# Mutating a minibinder against a YjbQ family protein

The target is a YjbQ family protein from Thermoprotei: MVTLITLESCGKGVYDITPRILEIVEKSGKNDGVVVVSSLSPLTAIITIEYESRLLGDLLKLIDELPVKDPYLQISLFPRSIALPLVNGDLELGSFQQVALLDLNADKGERKVGVTIL

The starting binder has 63 residues: QIVDPNEPDAKYRTPVYVKMPNGKYRPYVGYILKDATKPGEIIYVKINGKEYEAQVPRRDELQ

The target site combines a helical surface (Thr18, Pro19, Leu22), exposed strand and loop residues (Asp16, Tyr51, Phe96, Gln98), an acidic patch (Glu50, Glu52) beside Arg54, and a loop carrying Asp90. The binder meets it mainly through its second and third strands. Every structure and binding effect here is predicted by computer, not measured.

Each mutant is built on the best binder so far, the incumbent, and compared with it.

## p.Met20Val + p.Val29Leu + p.Tyr31Glu

Binder Met20 rests on target Pro19 and Leu22, while Val29 lies against target Glu50, Glu52 and Phe96. Binder Tyr31 hydrogen-bonds to target Glu52.

Under these mutations, predicted affinity moves sharply downward, and no reliable complex emerges. Glutamate at 31 may repel target Glu52, and valine at 20 has less reach, but their effects cannot be separated.

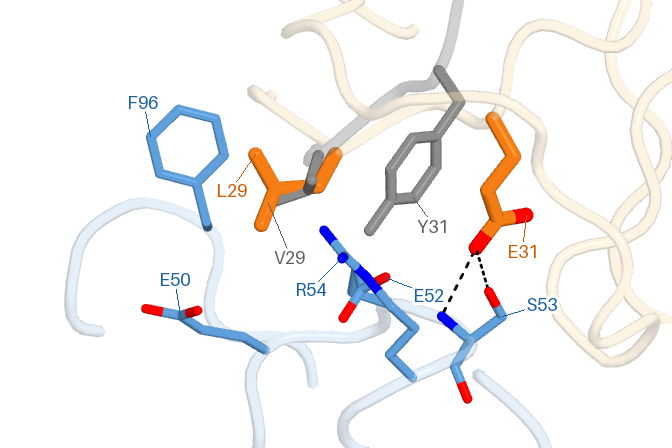
p.Val29Leu and p.Tyr31Glu near target Glu50, Glu52, Arg54 and Phe96, with old side chains gray, new ones orange and target residues blue. These views use one predicted model apiece and draw its polar contacts as dashes; the text follows the consensus of the predictions, so the two can differ.

## p.Arg26Ala + p.Tyr52Phe

Binder Arg26 forms a salt bridge with target Asp90, touches Thr18, and hydrogen-bonds to Gln98 and the Gln97 backbone. Binder Tyr52 rests on target Pro19.

One would expect this variant to bind far more weakly than the incumbent. Its placement is uncertain. Phenylalanine keeps the ring, whereas alanine cannot replace arginine's polar network, making position 26 the likelier cause.

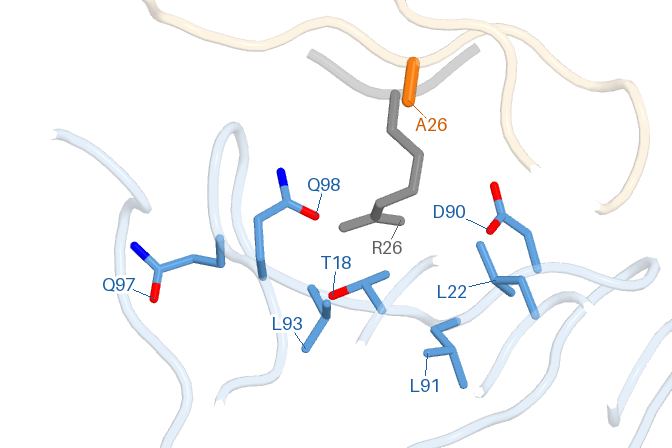
p.Arg26Ala, superposed, near target Thr18, Asp90, Gln97 and Gln98.

## p.Val29Ile

Binder Val29, on the third strand, contacts target Glu50, Glu52 and Phe96.

Should the binder carry isoleucine here, its predicted affinity will hold roughly steady. The partners are unchanged. Both side chains are β-branched and suit a strand, and the added carbon seems to offer little. Valine stays.

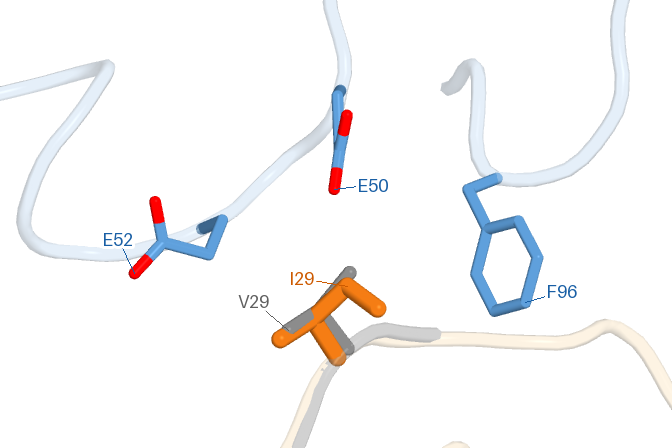
p.Val29Ile beside target Glu50, Glu52 and Phe96.

## p.Pro5Val + p.Ala10Gly

Binder Pro5 and Ala10 are loop residues without lasting target contact.

Following these mutations, modelled binding is enhanced. Neither new residue engages the target, and binder Tyr28 loses contact with target Tyr51, so contacts do not explain the gain. A freer loop is one possibility. This mutant becomes the incumbent.

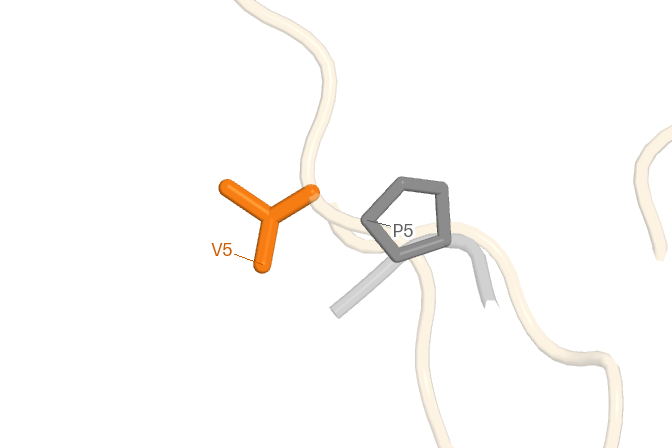
p.Pro5Val, superposed, with no target residue close enough to draw.

## p.Lys24Arg + p.Pro27Leu

Binder Lys24 hydrogen-bonds to the backbone of target Asn88 and leans on Asp90. Binder Pro27 touches target Phe96 and makes a backbone hydrogen bond to Gln98.

This pair is predicted to make a poorer binder than the incumbent. Yet those contacts survive, Arg24 adds target Gly89, and others appear elsewhere. Proline's backbone restraint may be missed, but the contacts give no explanation.

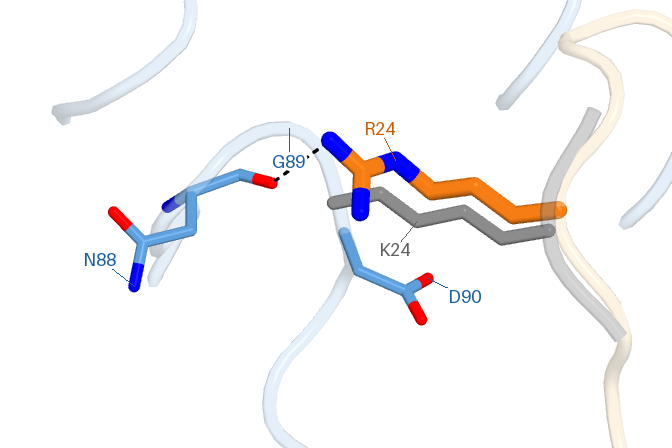
p.Lys24Arg beside target Asn88, Gly89 and Asp90.

## p.Met20Arg + p.Asn22Asp + p.Val29Asp

Binder Met20 covers target Pro19 and Leu22. In the starting complex, binder Asn22 touches target Glu26 and hydrogen-bonds to the Gly89 backbone, while Val29 adjoins the target's acidic patch.

This variant is predicted to bind far less avidly than the incumbent, and it finds no convincing position. Plausibly, arginine suits the nonpolar patch poorly and both aspartates meet like charges.

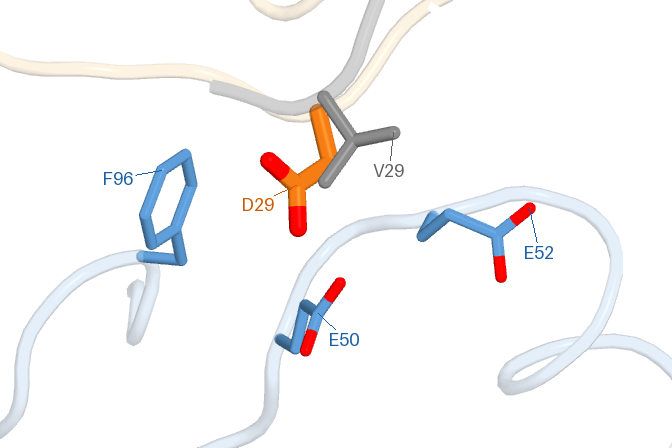
p.Val29Asp, superposed, beside target Glu50, Glu52 and Phe96.

## p.Gly30Val

Binder Gly30 lies in the third strand and makes no persistent target contact.

Under p.Gly30Val, predicted affinity moves upward. Val30 does not engage the target either, but valine favors strand geometry far more than glycine and may steady the binding surface. Binder Val5 and Asn6 now reach target Tyr51, and binder Pro8 meets target Ser53. Binder Val29 and Ile47 release target Glu50 and Pro19, respectively. The mutation is carried forward.

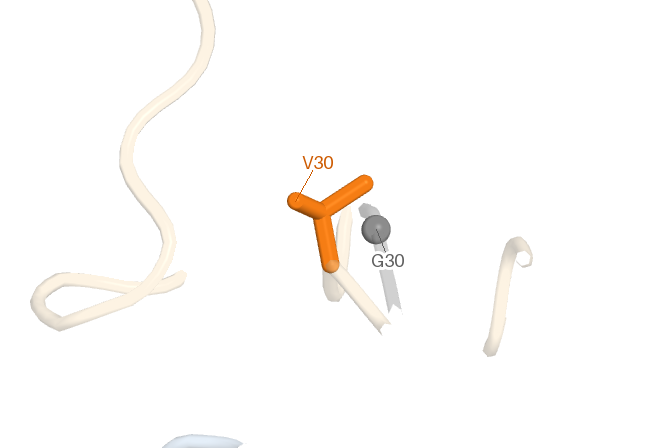
p.Gly30Val, with no target residue within drawing range.

## p.Pro21Asp + p.Tyr31Glu

Binder Pro21 sits against target Pro19 and Glu23. Binder Tyr31 hydrogen-bonds to target Glu52 and now also touches Arg54.

One would expect this variant to bind much more weakly. Asp21 approaches target Glu23, and Glu31 approaches target Glu52, pairing like charges at both places. A new salt bridge from Glu31 to target Arg54 apparently cannot offset the repulsion and lost packing.

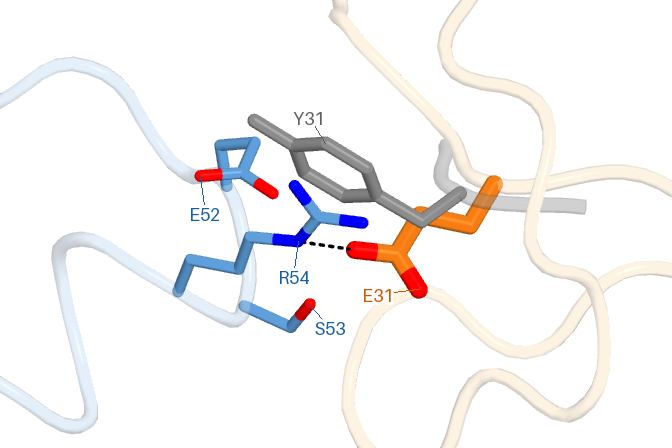
p.Tyr31Glu beside target Glu52, Ser53 and Arg54.

## p.Val29Ile + p.Glu61Asp

Binder Val29 now contacts target Glu52 and Phe96, while Glu61, near the binder's C terminus, has no regular partner on the target.

Should the binder carry both, its computed affinity will stay about level. Ile29 keeps valine's partners and Asp61 gains none, consistent with two conservative substitutions. Neither is retained.

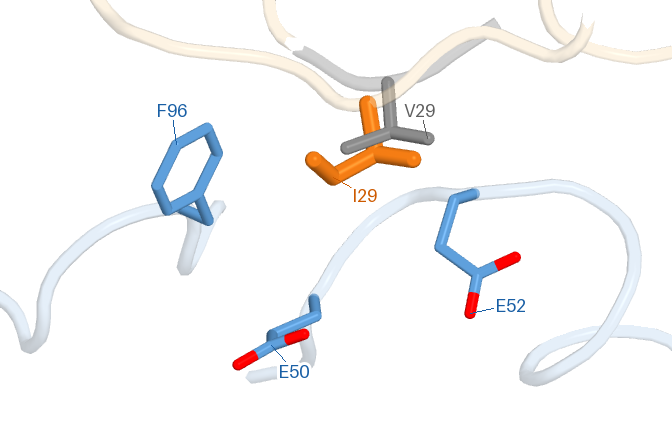
p.Val29Ile near target Glu50, Glu52 and Phe96.

## p.Tyr31Lys

Binder Tyr31 lies against target Glu52 and Arg54, hydrogen-bonding to the glutamate.

Following p.Tyr31Lys, predicted binding is reduced. Lysine only grazes target Glu52 and Ser53 and forms no salt bridge. A positive charge near an acid is thus no guarantee: the ring's broad surface and hydroxyl probably serve this spot better.

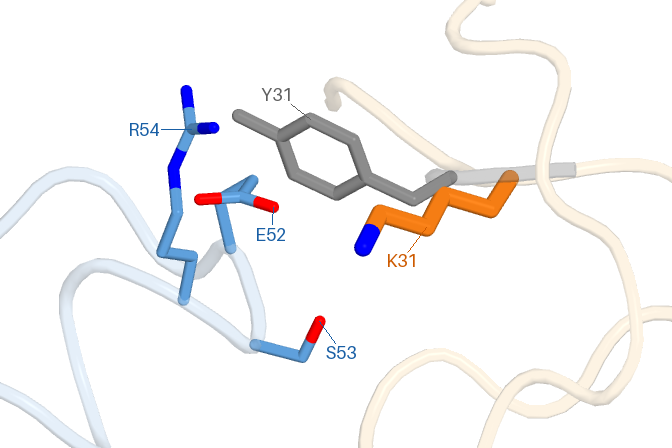
p.Tyr31Lys near target Glu52, Ser53 and Arg54.

## p.Lys19Leu + p.Val29Ile + p.Ile42Lys

Binder Lys19 and Ile42, in the second and fourth strands, lack stable target contacts. Binder Val29 touches target Glu52 and Phe96.

This combination is expected to make a better binder than the incumbent. Ile29 keeps the same partners, and Leu19 and Lys42 acquire none. However, binder Asn22 gains contact with target Leu22, and binder Arg26 hydrogen-bonds to the target's Leu91 backbone. Since isoleucine was neutral earlier, the other mutations may act indirectly through the fold. All three are kept.

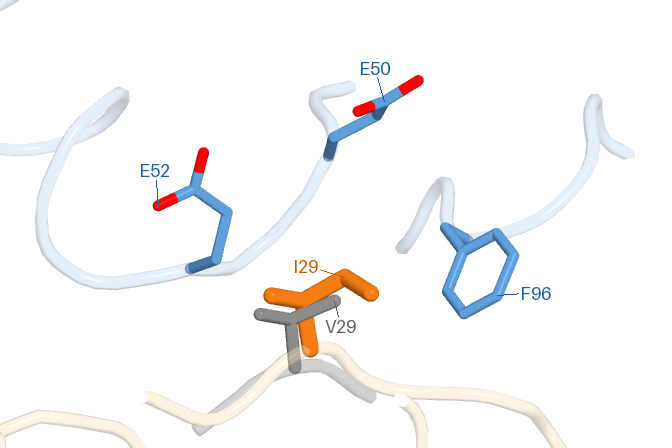
p.Val29Ile with target Glu50, Glu52 and Phe96.

## p.Ile29Asn

Binder Ile29 nestles against target Glu52 and Phe96.

The variant is predicted to bind about as well as the incumbent. Asparagine retains target Phe96 and trades the Glu52 contact for a hydrogen bond to Glu50. This position evidently accepts a neutral polar side chain too. Isoleucine stays.

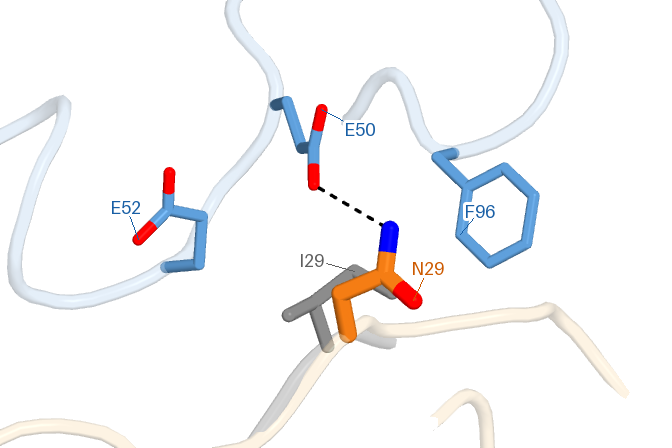
p.Ile29Asn beside target Glu50, Glu52 and Phe96.

## p.Pro15Thr + p.Val16Ile + p.Leu33Tyr

Binder Pro15 rests on target Phe96, while binder Val16 and Leu33 have no lasting target partners.

Under these mutations, modelled affinity moves downward. Thr15 still touches target Phe96 and the other two remain uninvolved, but binder Arg26 loses its bond to the target's Leu91 backbone. A small shift in the fold could be responsible, though no single mutation is implicated.

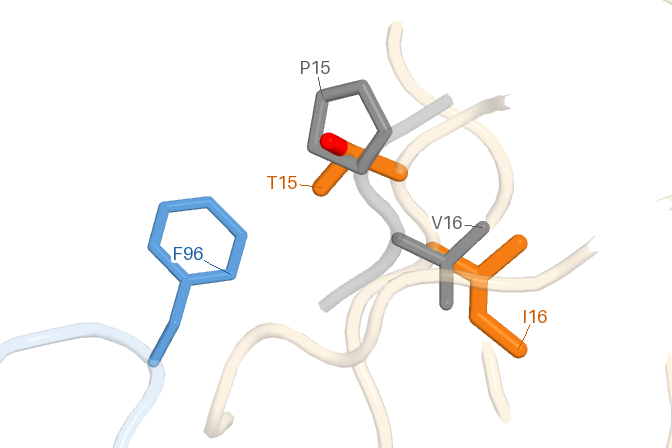
p.Pro15Thr and p.Val16Ile near target Phe96.

## p.Lys46Leu

Binder Lys46, in the fourth strand, has no sustained target contact.

One would expect this variant to bind far more weakly. Leucine makes no contact either, yet binder Asn6 and Asn48 both lose their hydrogen bonds to target Tyr51. The lysine may help position these loops, although the size of the loss is not fully explained.

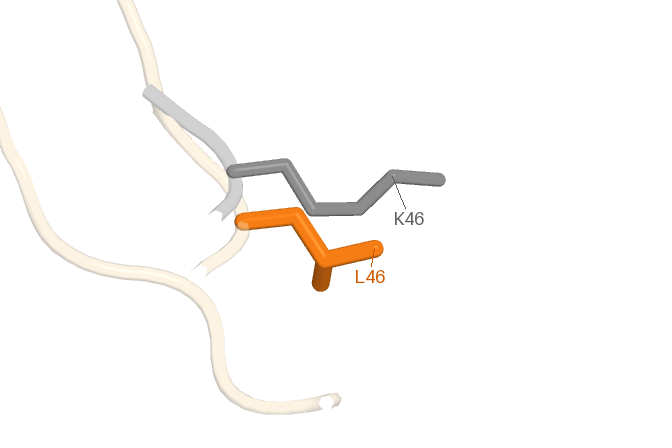
p.Lys46Leu, with no target residue near enough to show.

## p.Tyr28Val + p.Ile29Pro + p.Asn48Asp

Binder Tyr28 hydrogen-bonds to target Asp16 and contacts Tyr51 and Gln98. Binder Ile29 touches target Glu52 and Phe96. Binder Asn48 touches target Tyr15 and hydrogen-bonds to Tyr51 and the Asp16 backbone.

Should the binder carry all three, its predicted affinity will fall steeply. No dependable complex is obtained. Valine removes the ring, proline may distort the strand, and aspartate may repel target Asp16.

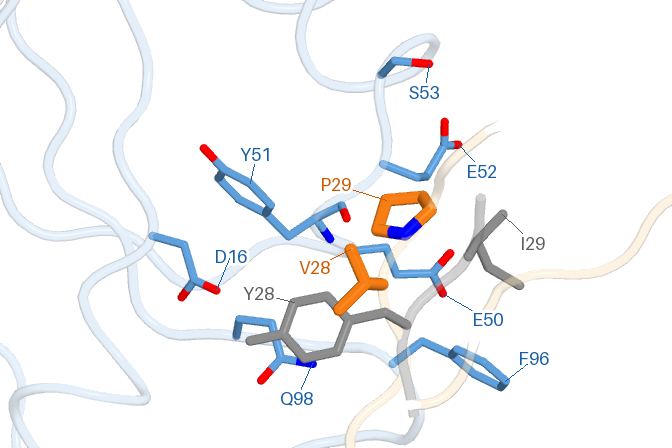
p.Tyr28Val and p.Ile29Pro, superposed, near target Asp16, Tyr51, Glu52, Phe96 and Gln98.

## p.Asn6Tyr + p.Arg26Val + p.Ile29His

Binder Asn6 hydrogen-bonds to target Tyr51. Binder Arg26 links target Thr18, Asp90, Leu91, Gln97 and Gln98, while Ile29 meets target Glu52 and Phe96.

Following these mutations, computed binding is greatly reduced. Tyr6 disengages, and Val26 merely brushes target Leu22 and Gln98. His29 keeps target Phe96 and hydrogen-bonds to Glu50, much as asparagine did. Losing the arginine network is probably the main cost, despite new salt bridges elsewhere.

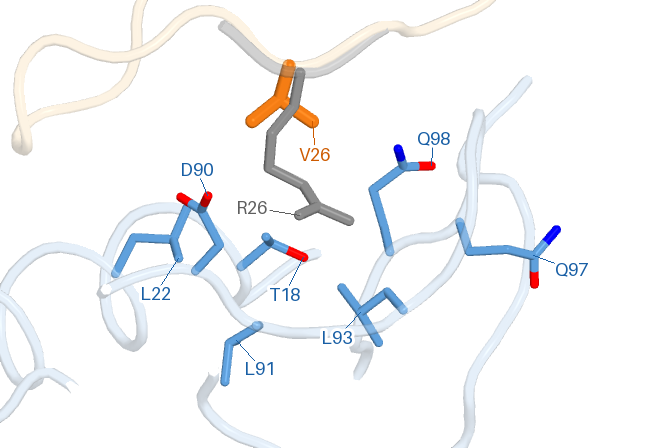
p.Arg26Val near target Thr18, Leu22, Asp90, Leu91, Gln97 and Gln98.

## p.Lys24Glu + p.Pro27Tyr + p.Tyr28Trp

Binder Lys24 engages target Asn88 and Asp90, and Pro27 meets target Phe96 and Gln98. Binder Tyr28 contacts target Asp16, Tyr51 and Gln98.

This trio is predicted to make a far poorer binder, and its docking is unresolved. Glu24 could repel target Asp90, while two enlarged side chains could crowd the interface.

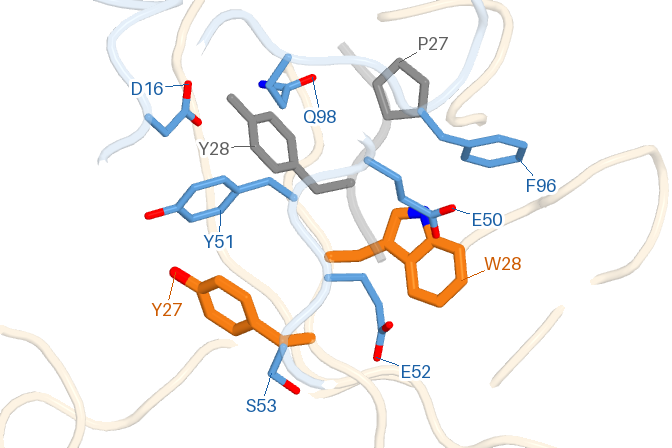
p.Tyr28Trp and p.Pro27Tyr near target Asp16, Tyr51, Phe96 and Gln98.

## p.Val5Leu + p.Tyr31Phe + p.Asn48Arg

Binder Val5 touches target Tyr51. Binder Tyr31 hydrogen-bonds to target Glu52, and Asn48 does so to target Tyr51 and the Asp16 backbone.

The variant is predicted to bind less avidly than the incumbent. Leu5 keeps target Tyr51, Phe31 lies against target Glu52 and Arg54, and Arg48 contacts target Leu7 and Tyr15. The hydrogen bonds from 31 and 48 vanish, suggesting that packing alone cannot replace them.

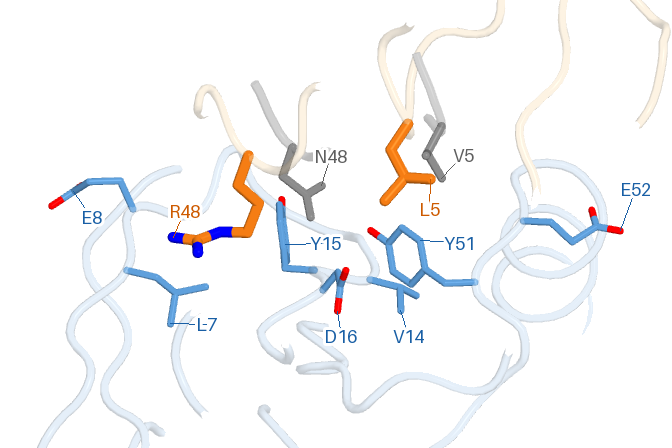
p.Asn48Arg and p.Val5Leu near target Leu7, Tyr15, Asp16 and Tyr51.

## p.Met20Thr + p.Asn22Lys + p.Tyr28Asn

Binder Met20 covers target Pro19 and Leu22, and Asn22 touches target Leu22 and hydrogen-bonds to the Gly89 backbone. Binder Tyr28 spans target Asp16, Tyr51 and Gln98.

Under these mutations, predicted affinity drops sharply, leaving no trustworthy binding mode. Threonine and asparagine probably cover too little surface, and lysine may not reproduce the backbone bond.

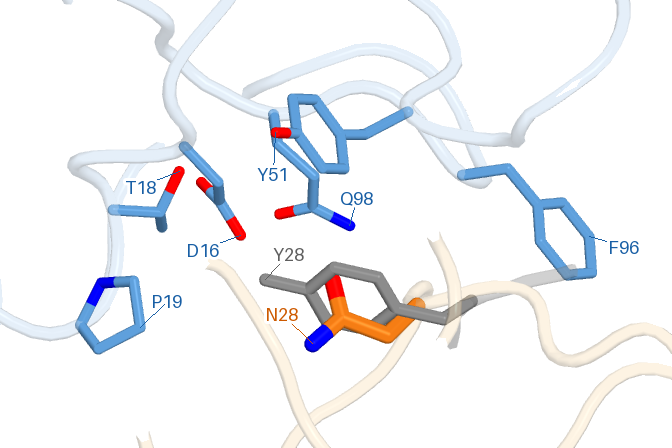
p.Tyr28Asn, superposed, near target Asp16, Tyr51 and Gln98.

## The resulting design

The best design carries p.Pro5Val + p.Ala10Gly + p.Lys19Leu + p.Val29Ile + p.Gly30Val + p.Ile42Lys. It is predicted to bind far better than the start, with a confidently modelled interface.

Its sequence is: QIVDVNEPDGKYRTPVYVLMPNGKYRPYIVYILKDATKPGEKIYVKINGKEYEAQVPRRDELQ

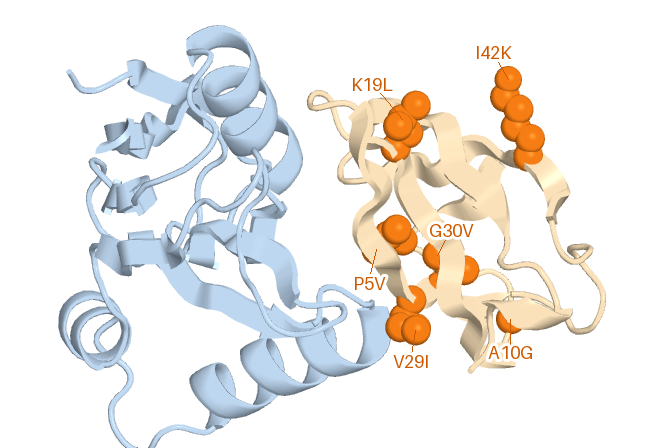
The final complex, with the target pale blue, the binder pale orange and side chains that differ from the start as orange spheres.

## What this target wants from a binder

The predictions favor preserving the binder's third strand: arginine at 26 for target Asp90 and its neighbors, and tyrosines at 28 and 31 to combine packing with hydrogen bonds to target Asp16 and Glu52. Position 29, against target Phe96, accepts valine, isoleucine or asparagine.

Around this core, they favor binder Met20 and Pro21 over target Pro19, Pro15 and Pro27 against target Phe96, Asn22 and Lys24 for the target's backbone, and Asn6 and Asn48 for target Tyr51. These preferences, like those at 26 and 28, rest on combined mutations and are less certain individually.

The predicted gains come largely from positions without direct contact. Strand-forming valine at binder position 30 helps on its own, and Lys46 is worth keeping. The models argue against shrinking the large contact residues, stripping their hydrogen-bonding groups, or placing acids opposite target Asp16, Glu23, Glu50, Glu52 and Asp90.